# Fitting a minibinder to an actinomycete CN hydrolase domain-containing protein

This site on a CN hydrolase domain-containing protein from Actinomycetes posed a problem of mixed chemistry. The target's acidic Asp19, Glu21, Asp62 and Asp93 lay among its hydrophobic Trp18, Leu38 and Cys61. A glycine-rich target loop offered mostly backbone at one end, while target Tyr40, Arg118 and Tyr119 combined aromatic surface with positive charge at the other.

Target sequence: MEPGRPDRALELPEGSWWDWEVLGWDAGRLMLAACYDLTYLHGLELVFHEPLLVGCPTSFCDPVFRAPTADELARLVRQLGEEPPVVVAFETDGGGTEPVSCLIAAERLEIVQETVLRYWRADAAPGQRYAPWVRPPGEQAPAGTSGPPLTTA

Starting binder: LIKFSEPTRIQVIEYLILKIKKFVKYIRNGRADEEYLNRLEYLFKKLPEHSKVEIEEYYNDEDFDYSKLKVRIYLEYDGKYKKIII

The predicted pose of the binder on its target:
Amino acid sequence: MEPGRPDRALELPEGSWWDWEVLGWDAGRLMLAACYDLTYLHGLELVFHEPLLVGCPTSFCDPVFRAPTADELARLVRQLGEEPPVVVAFETDGGGTEPVSCLIAAERLEIVQETVLRYWRADAAPGQRYAPWVRPPGEQAPAGTSGPPLTTA
Amino acid sequence: LIKFSEPTRIQVIEYLILKIKKFVKYIRNGRADEEYLNRLEYLFKKLPEHSKVEIEEYYNDEDFDYSKLKVRIYLEYDGKYKKIII
């Protein structure tokens, strides 16, 4: 069963996935991270491969997933030229006074449930994943590459 | 508990500040319920030792007016005292 089918609501693995943010967007992937730990790690990622349309806030809370409506799917066909194989719809708290209606379309959705650390640990087990900006202490950063994405906005 | 190098400690503190900013905004905009207040309190507890948090109290009648919540954080990292107003 492929996750993110346009005819149903996305179902997440069991867990407390209340705090969400865009983890990153690279060449061919949009990644959302969700966690219950506010500062040190996240435990769930939604990886949208070949994203086609992205309509969500960059940080949000308490998404409620639903099936896309017929009107939303029809609009996507008009705007994208075909119905995407992945369409994820949700209502979420973006921090304002009303909810945000969100829609993300992509070629494929991968759900990754794994502890990803937001800081470097010398005593971490082999194969421990880290957020993209984490570097071992004392490692010289390559010239011209971005440092950790610490947003001040 | 986890012992951080200073560069890592700076990154952790700065990310913590971003999370505090997020939830102060949410609370100002009507989420002054137990769940969101506990989230904010949890984040304050993660600030470095000897940090000081000042909350400006604005009252509407007898109740705290969370729409006017203002937070000042005084903390030391990277060899300096810093003041952050949220």

The binder laid its first helix along the site, supported by its second. All structures and outcomes came from computational prediction, and no binding was measured. Below, residues belong to the binder unless identified as the target's.

## p.Val12Leu, p.Glu14Tyr and p.Lys25His

For predicted binding, these mutations were very harmful, leaving no reliable pose. Val12 had rested against target Tyr40, whereas Glu14 and Lys25 had made little or no contact. Leucine may have fitted poorly, but its effect was not isolated.

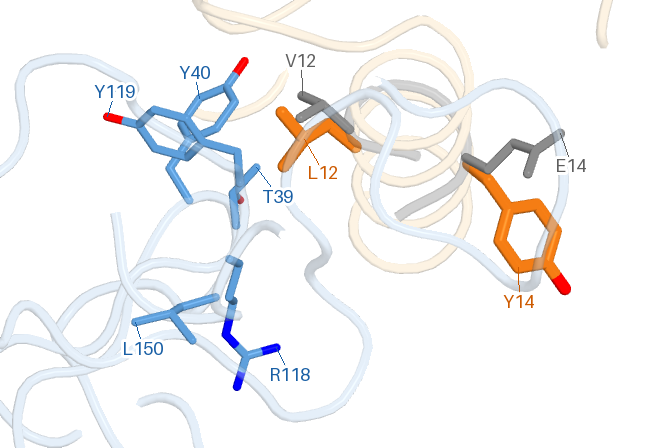
Binder mutations p.Val12Leu and p.Glu14Tyr with target Tyr40, Arg118 and Tyr119, showing old side chains in gray, new ones in orange and target residues in blue. Throughout, dashed lines are the polar contacts of just the one model drawn; the description keeps to bonds found in a majority of the models.

## p.Tyr15Arg, p.Phe23Tyr and p.Lys82Arg

According to the structural model, this combination increased binding. Arg15 replaced tyrosine's hydrogen bond to target Glu21 with a salt bridge and met target Trp133, despite lying near the positive target Arg118. Tyr23 kept phenylalanine's packing against target Leu38 and Cys61 and added a hydrogen bond to target Asp19. Arg82 stayed outside the interface. Better pairing with the acids probably helped, and all three mutations were carried forward.

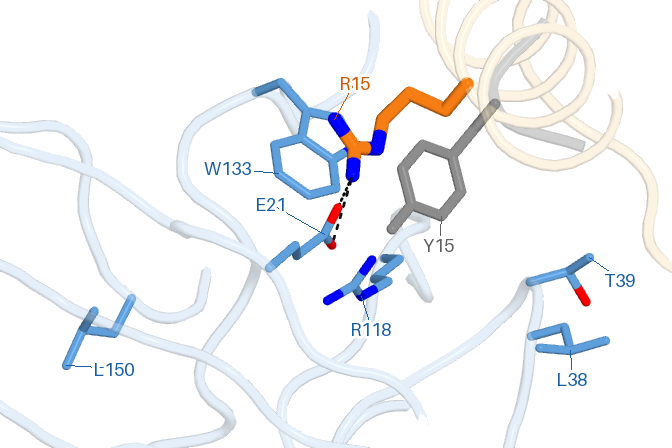
Mutation p.Tyr15Arg with target Glu21, Arg118 and Trp133.

## p.Val12Arg, p.Tyr23Lys, p.Arg39Lys and p.Tyr42Trp

Following these mutations, the modelled complex showed severely impaired binding and no dependable arrangement. Tyr23, Arg39 and Tyr42 had all leaned on target Leu38, so changing them together may have dismantled that hydrophobic patch.

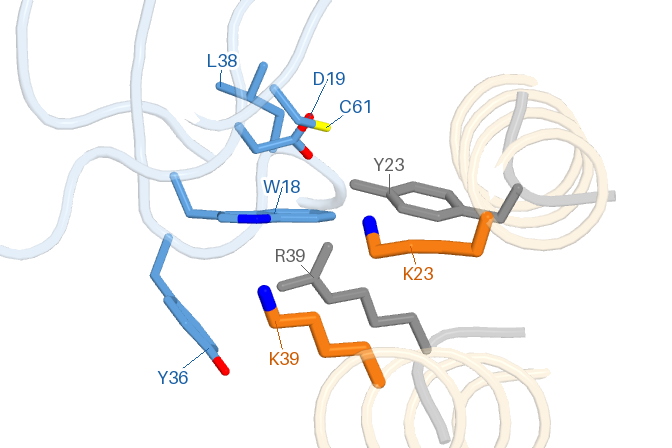
Mutations p.Arg39Lys and p.Tyr23Lys with target Trp18, Asp19 and Leu38.

## p.Tyr26Arg and p.Leu37Ile

This pair was highly detrimental to predicted binding. Tyr26, on the first helix, had covered target Cys61 and the glycine-rich loop, hydrogen-bonding to the backbone of target Asp93 and Gly95. Arg26 gained a salt bridge to target Asp93 but lost those bonds, and Lys22 lost its bridge to target Asp19. Position 37 made no lasting contact, so arginine was the likelier cause.

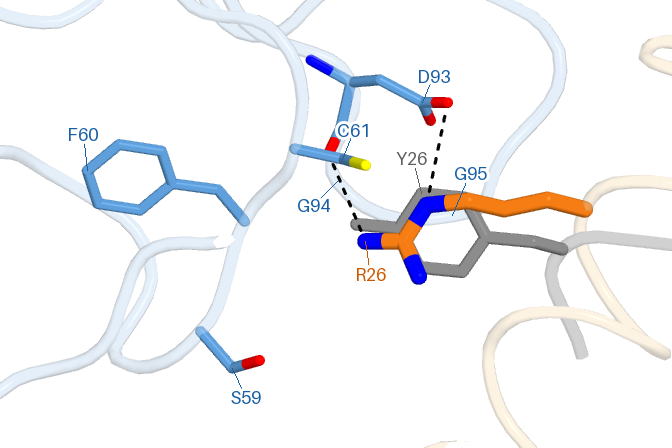
Mutation p.Tyr26Arg with target Cys61, Asp93 and Gly95.

## p.Lys22Arg, p.Tyr23His, p.Tyr26Leu and p.Arg39Tyr

The model indicated that this set greatly decreased binding. Lys22 had linked target Asp19, Ser59 and the Phe60 backbone, but in the shifted pose Arg22 only grazed target Ser59. His23 and Leu26 lacked the tyrosines' hydrogen bonds. A new bond from Tyr39 to the backbone of target Tyr36 apparently could not compensate.

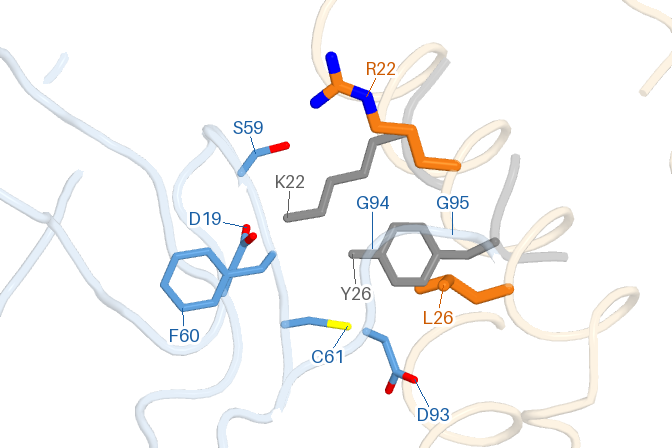
Mutations p.Tyr26Leu and p.Lys22Arg with target Asp19, Ser59 and Asp93.

## p.Phe4Lys, p.Lys19Ile and p.Asn29Phe

After these mutations, the complex showed much poorer predicted binding. Lys4 lost phenylalanine's contact with target Tyr119, and Ile19 traded a salt bridge to target Asp19 for packing against target Leu38 and Thr39. Phe29 could not reproduce asparagine's hydrogen bond to the target Gly95 backbone. Any of these losses could have mattered.

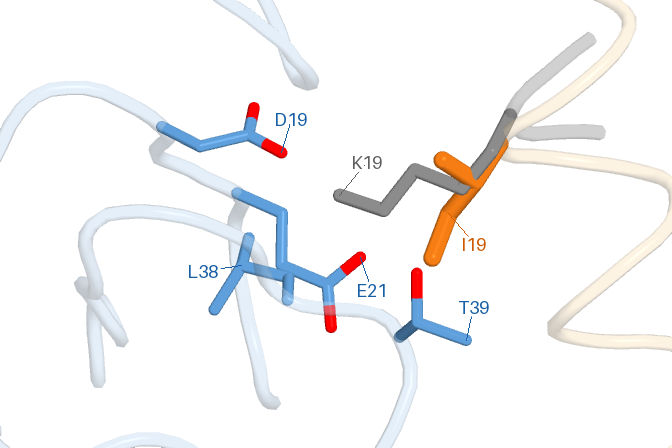
Mutation p.Lys19Ile with target Asp19, Glu21, Leu38 and Thr39.

## p.Phe4Met, p.Arg15Glu, p.Lys19Ala and p.Tyr26Trp

For computed binding, this candidate was a large setback, and its position on the target was uncertain. It removed the cations that had paired with target Glu21 and Asp19 and replaced one with an acid. Charge repulsion was plausible, though the other two mutations may have contributed.

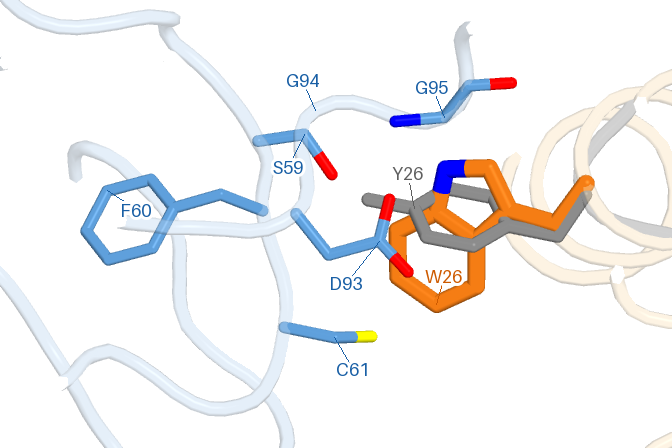
Mutation p.Tyr26Trp, overlaid on the earlier pose, with target Cys61, Asp93 and Gly95.

## p.Lys22Gln, p.Tyr23Gln, p.Tyr26Met and p.Lys46Leu

According to the model, these mutations sharply reduced binding. The binder shifted, and neither glutamine kept its predecessor's bond to target Asp19. Met26 still touched target Cys61 and Asp93 but made no backbone hydrogen bonds. Packing between Leu46 and target Tyr40 seemed a poor exchange for those polar contacts.

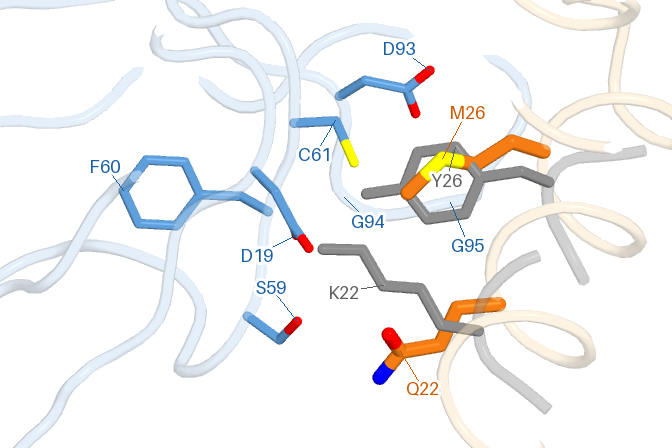
Mutations p.Tyr26Met and p.Lys22Gln with target Asp19, Ser59 and Cys61.

## p.Tyr23Phe, p.Tyr26Trp and p.Tyr42Leu

With these replacements, the complex showed badly impaired predicted binding and no trustworthy pose. The tyrosines had hydrogen-bonded to target Asp19, the target Asp93 and Gly95 backbone, and target Thr39, respectively. Since the starting binder had docked with Phe23, suspicion fell more on the other two mutations.

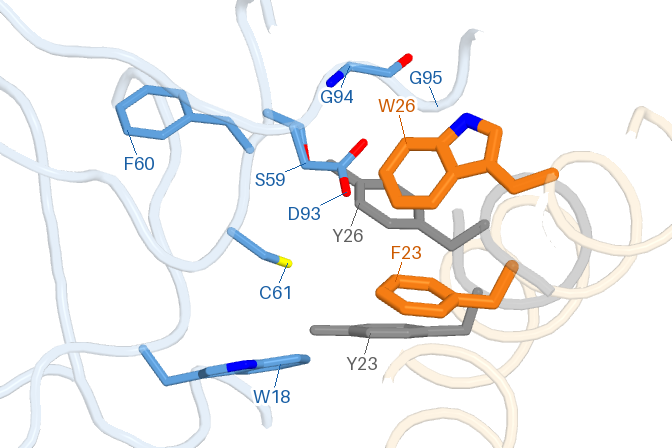
Mutations p.Tyr26Trp and p.Tyr23Phe with target Trp18, Cys61 and Asp93.

## p.Gln11Glu, p.Lys25Phe, p.Arg31Ile and p.Tyr36Leu

This group was very damaging to modelled binding, and no convincing complex emerged. Arg31, between the helices, had bridged to target Asp93, while the binder's Tyr36 had hydrogen-bonded to target Asp62. Their aliphatic replacements could satisfy neither acid, which may explain part of the decline.

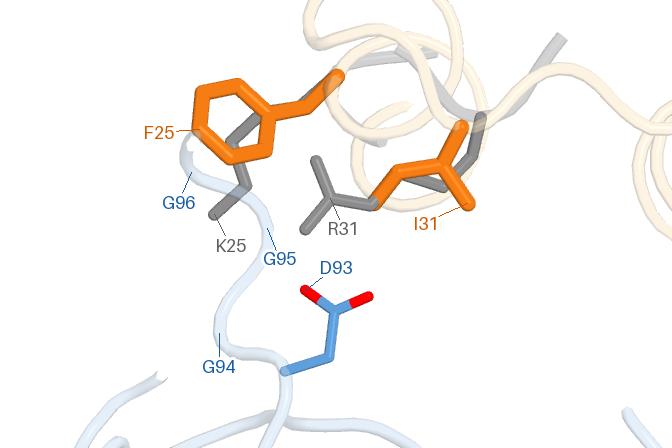
Mutations p.Arg31Ile and p.Lys25Phe, overlaid on the earlier pose, with target Asp93 through Gly96.

## p.Phe4Glu, p.Lys19Met, p.Lys22Asn and p.Tyr36Leu

In the model, these mutations decreased binding drastically, and the binder could not be placed reliably. Both lysines that had paired with target Asp19 were gone, as were the ring against target Tyr119 and the hydroxyl facing target Asp62. The losses probably compounded.

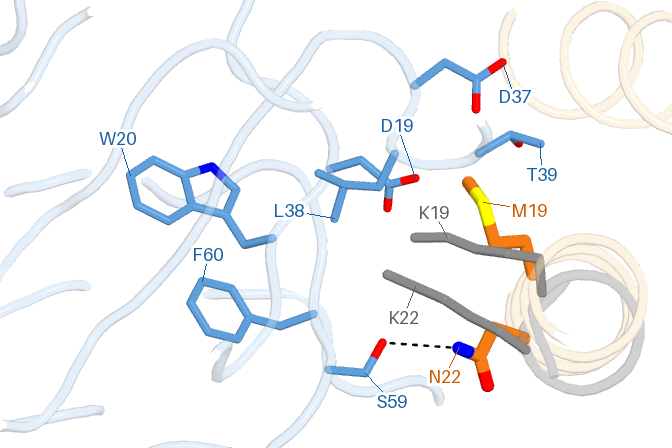
Mutations p.Lys19Met and p.Lys22Asn with target Asp19, Ser59 and Phe60.

## p.Phe4Tyr and p.Lys46Glu

Following this pair, the complex showed improved predicted binding. Tyr4 preserved the N-terminal loop's aromatic contact with target Tyr119. On the second helix, Lys46 had only brushed target Thr39 and Tyr40, whereas Glu46 nestled against both and hydrogen-bonded to the latter. Thr8 left target Tyr119 and bonded to the backbone of target Trp133 and Arg135. Either mutation could have helped, and both entered the best design so far.

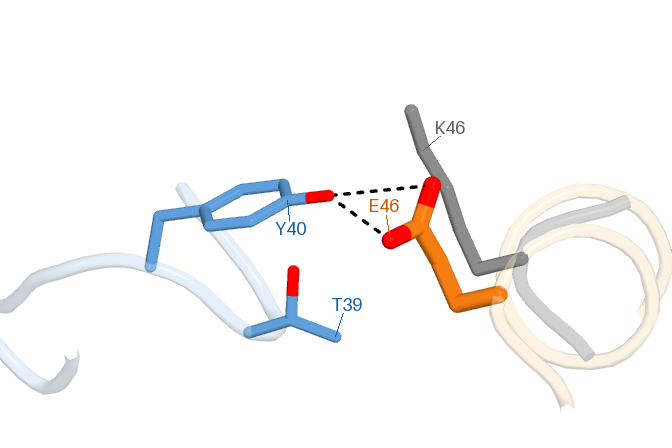
Mutation p.Lys46Glu with target Thr39 and Tyr40.

## p.Gln11Leu, p.Tyr26Ser and p.Glu46Lys

For predicted binding, this combination was harmful. The pose moved, Leu11 lost glutamine's contact with target Trp133, and Ser26 replaced tyrosine's broad packing with a hydrogen bond to target Asp93. Lys46 bridged to target Asp37 but gave up the hydrogen bond to target Tyr40. The new contacts apparently fell short of the old.

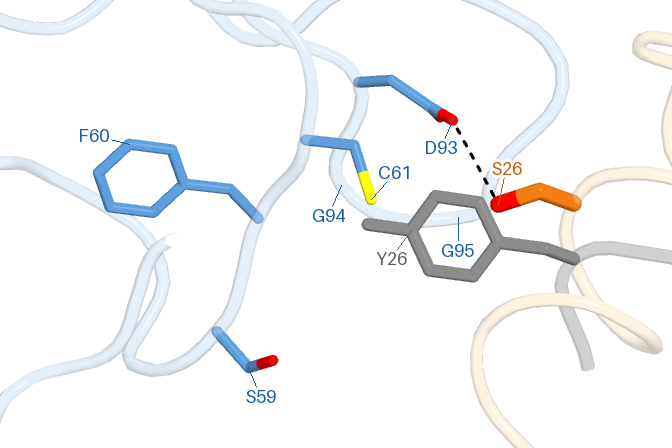
Mutation p.Tyr26Ser with target Cys61, Asp93 and Gly95.

## p.Gln11Leu, p.Val12Ile, p.Leu16Ile and p.Tyr26Ser

According to the structural model, this set increased binding. The pose again moved, with Ser26 bonded to target Asp93 and Leu11 hardly engaged. Val12 and Leu16 had only skimmed the surface, but Ile12 now packed against target Tyr40 and Tyr119, and Ile16 against target Thr39. Tyr4 also reached target Tyr40 and Arg121.

This candidate differed from the preceding one only in having the two isoleucines and Glu46, so the advantage lay among those, perhaps in snugger packing by the branched side chains. It became the best design so far.

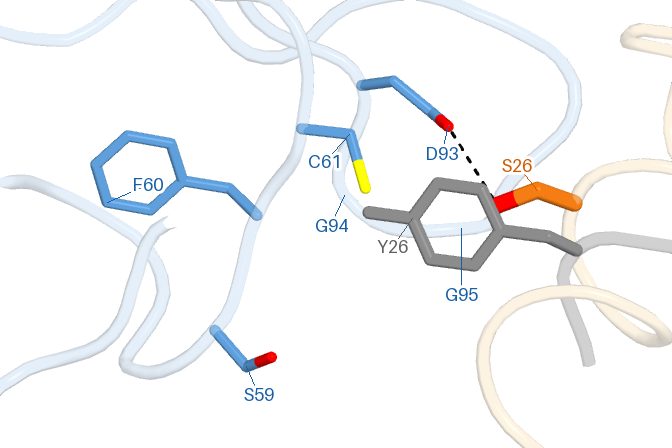
Mutation p.Tyr26Ser with target Ser59, Cys61 and Asp93.

## p.Ser26His and p.Leu43Phe

After these two mutations, modelled binding was greatly impaired. His26 kept the hydrogen bond to target Asp93 and added packing. However, Phe43 met target Asp37 where leucine had met target Leu38, and Tyr23 lost both its contact with target Leu38 and its hydrogen bond to target Asp19. Disturbing that patch may have outweighed the local gain.

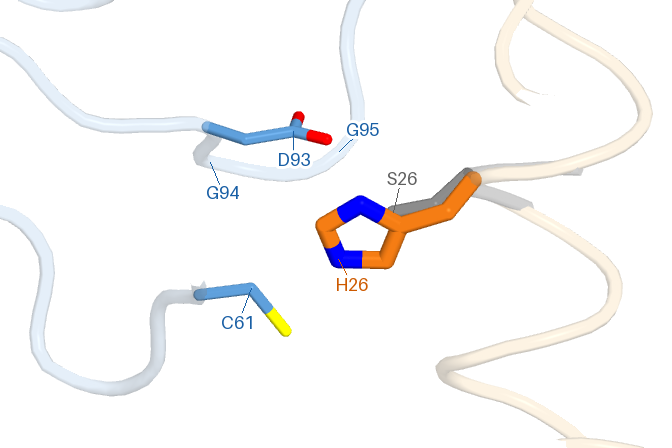
Mutation p.Ser26His with target Cys61, Asp93 and Gly95.

## p.Lys3Trp, p.Arg15Val, p.Ser26Asn and p.Glu35Lys

These mutations were strongly unfavorable for predicted binding. Trp3 and Val15 forfeited salt bridges to target Asp123 and Glu21, respectively, and Asn26 lost serine's bond to target Asp93. Lys35 turned a like-charge encounter with target Asp62 into a salt bridge, evidently too little to offset the rest.

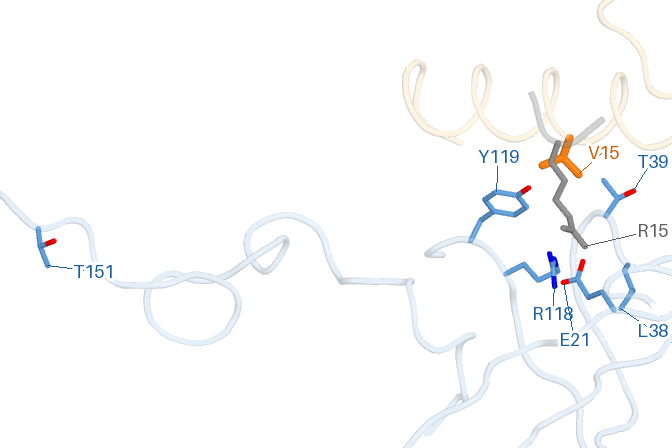
Mutation p.Arg15Val with target Glu21, Thr39 and Arg118.

## p.Leu1Phe, p.Lys22Ile and p.Glu46Asp

The model predicted a steep decrease in binding for this candidate and gave no secure pose. Leu1 and Glu46 had been marginal contacts in the best design so far. The likeliest cause was therefore the loss of Lys22, whose bonds to target Asp19, Ser59 and Phe60 an isoleucine side chain could not make.

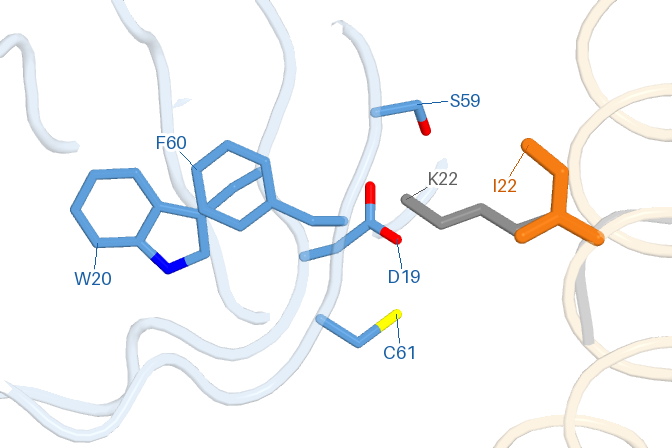
Mutation p.Lys22Ile, overlaid on the earlier pose, with target Asp19, Ser59 and Phe60.

## The resulting design and the target's preferences

The best design overall carried p.Phe4Tyr, p.Gln11Leu, p.Val12Ile, p.Tyr15Arg, p.Leu16Ile, p.Phe23Tyr, p.Tyr26Ser, p.Lys46Glu and p.Lys82Arg. It was predicted to be far better than the start, with a confidently modelled interface.

Final binder: LIKYSEPTRILIIERIILKIKKYVKSIRNGRADEEYLNRLEYLFKELPEHSKVEIEEYYNDEDFDYSKLKVRIYLEYDGKYRKIII

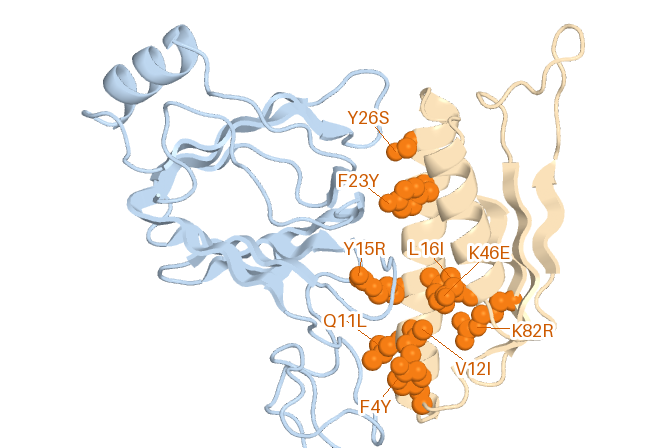
The final complex, with the target in pale blue, the binder in pale orange and side chains that differ from the start as orange spheres.

The predictions favored a positive stripe along the first helix, with Arg15, Lys19 and Lys22 facing target Glu21 and Asp19. Beside it, they favored Tyr23, whose ring covered target Leu38 and Cys61 while its hydroxyl reached target Asp19. An aromatic residue at position 4 and isoleucines at 12 and 16 suited target Thr39, Tyr40 and Tyr119. Arg39 and Leu43 completed the packing around target Leu38, and polar Asn29, Arg31 and Tyr36 served the target's glycine-rich loop and nearby acids. Position 26 depended on context, accommodating tyrosine or, alongside the isoleucines and Glu46, serine.

Because mutations came in groups, these preferences remained inferences. The predictions disfavored candidates that removed the stripe's charges, replaced Lys22 even with arginine, disturbed the packing around target Leu38, or exchanged the acids' polar partners for hydrophobic side chains.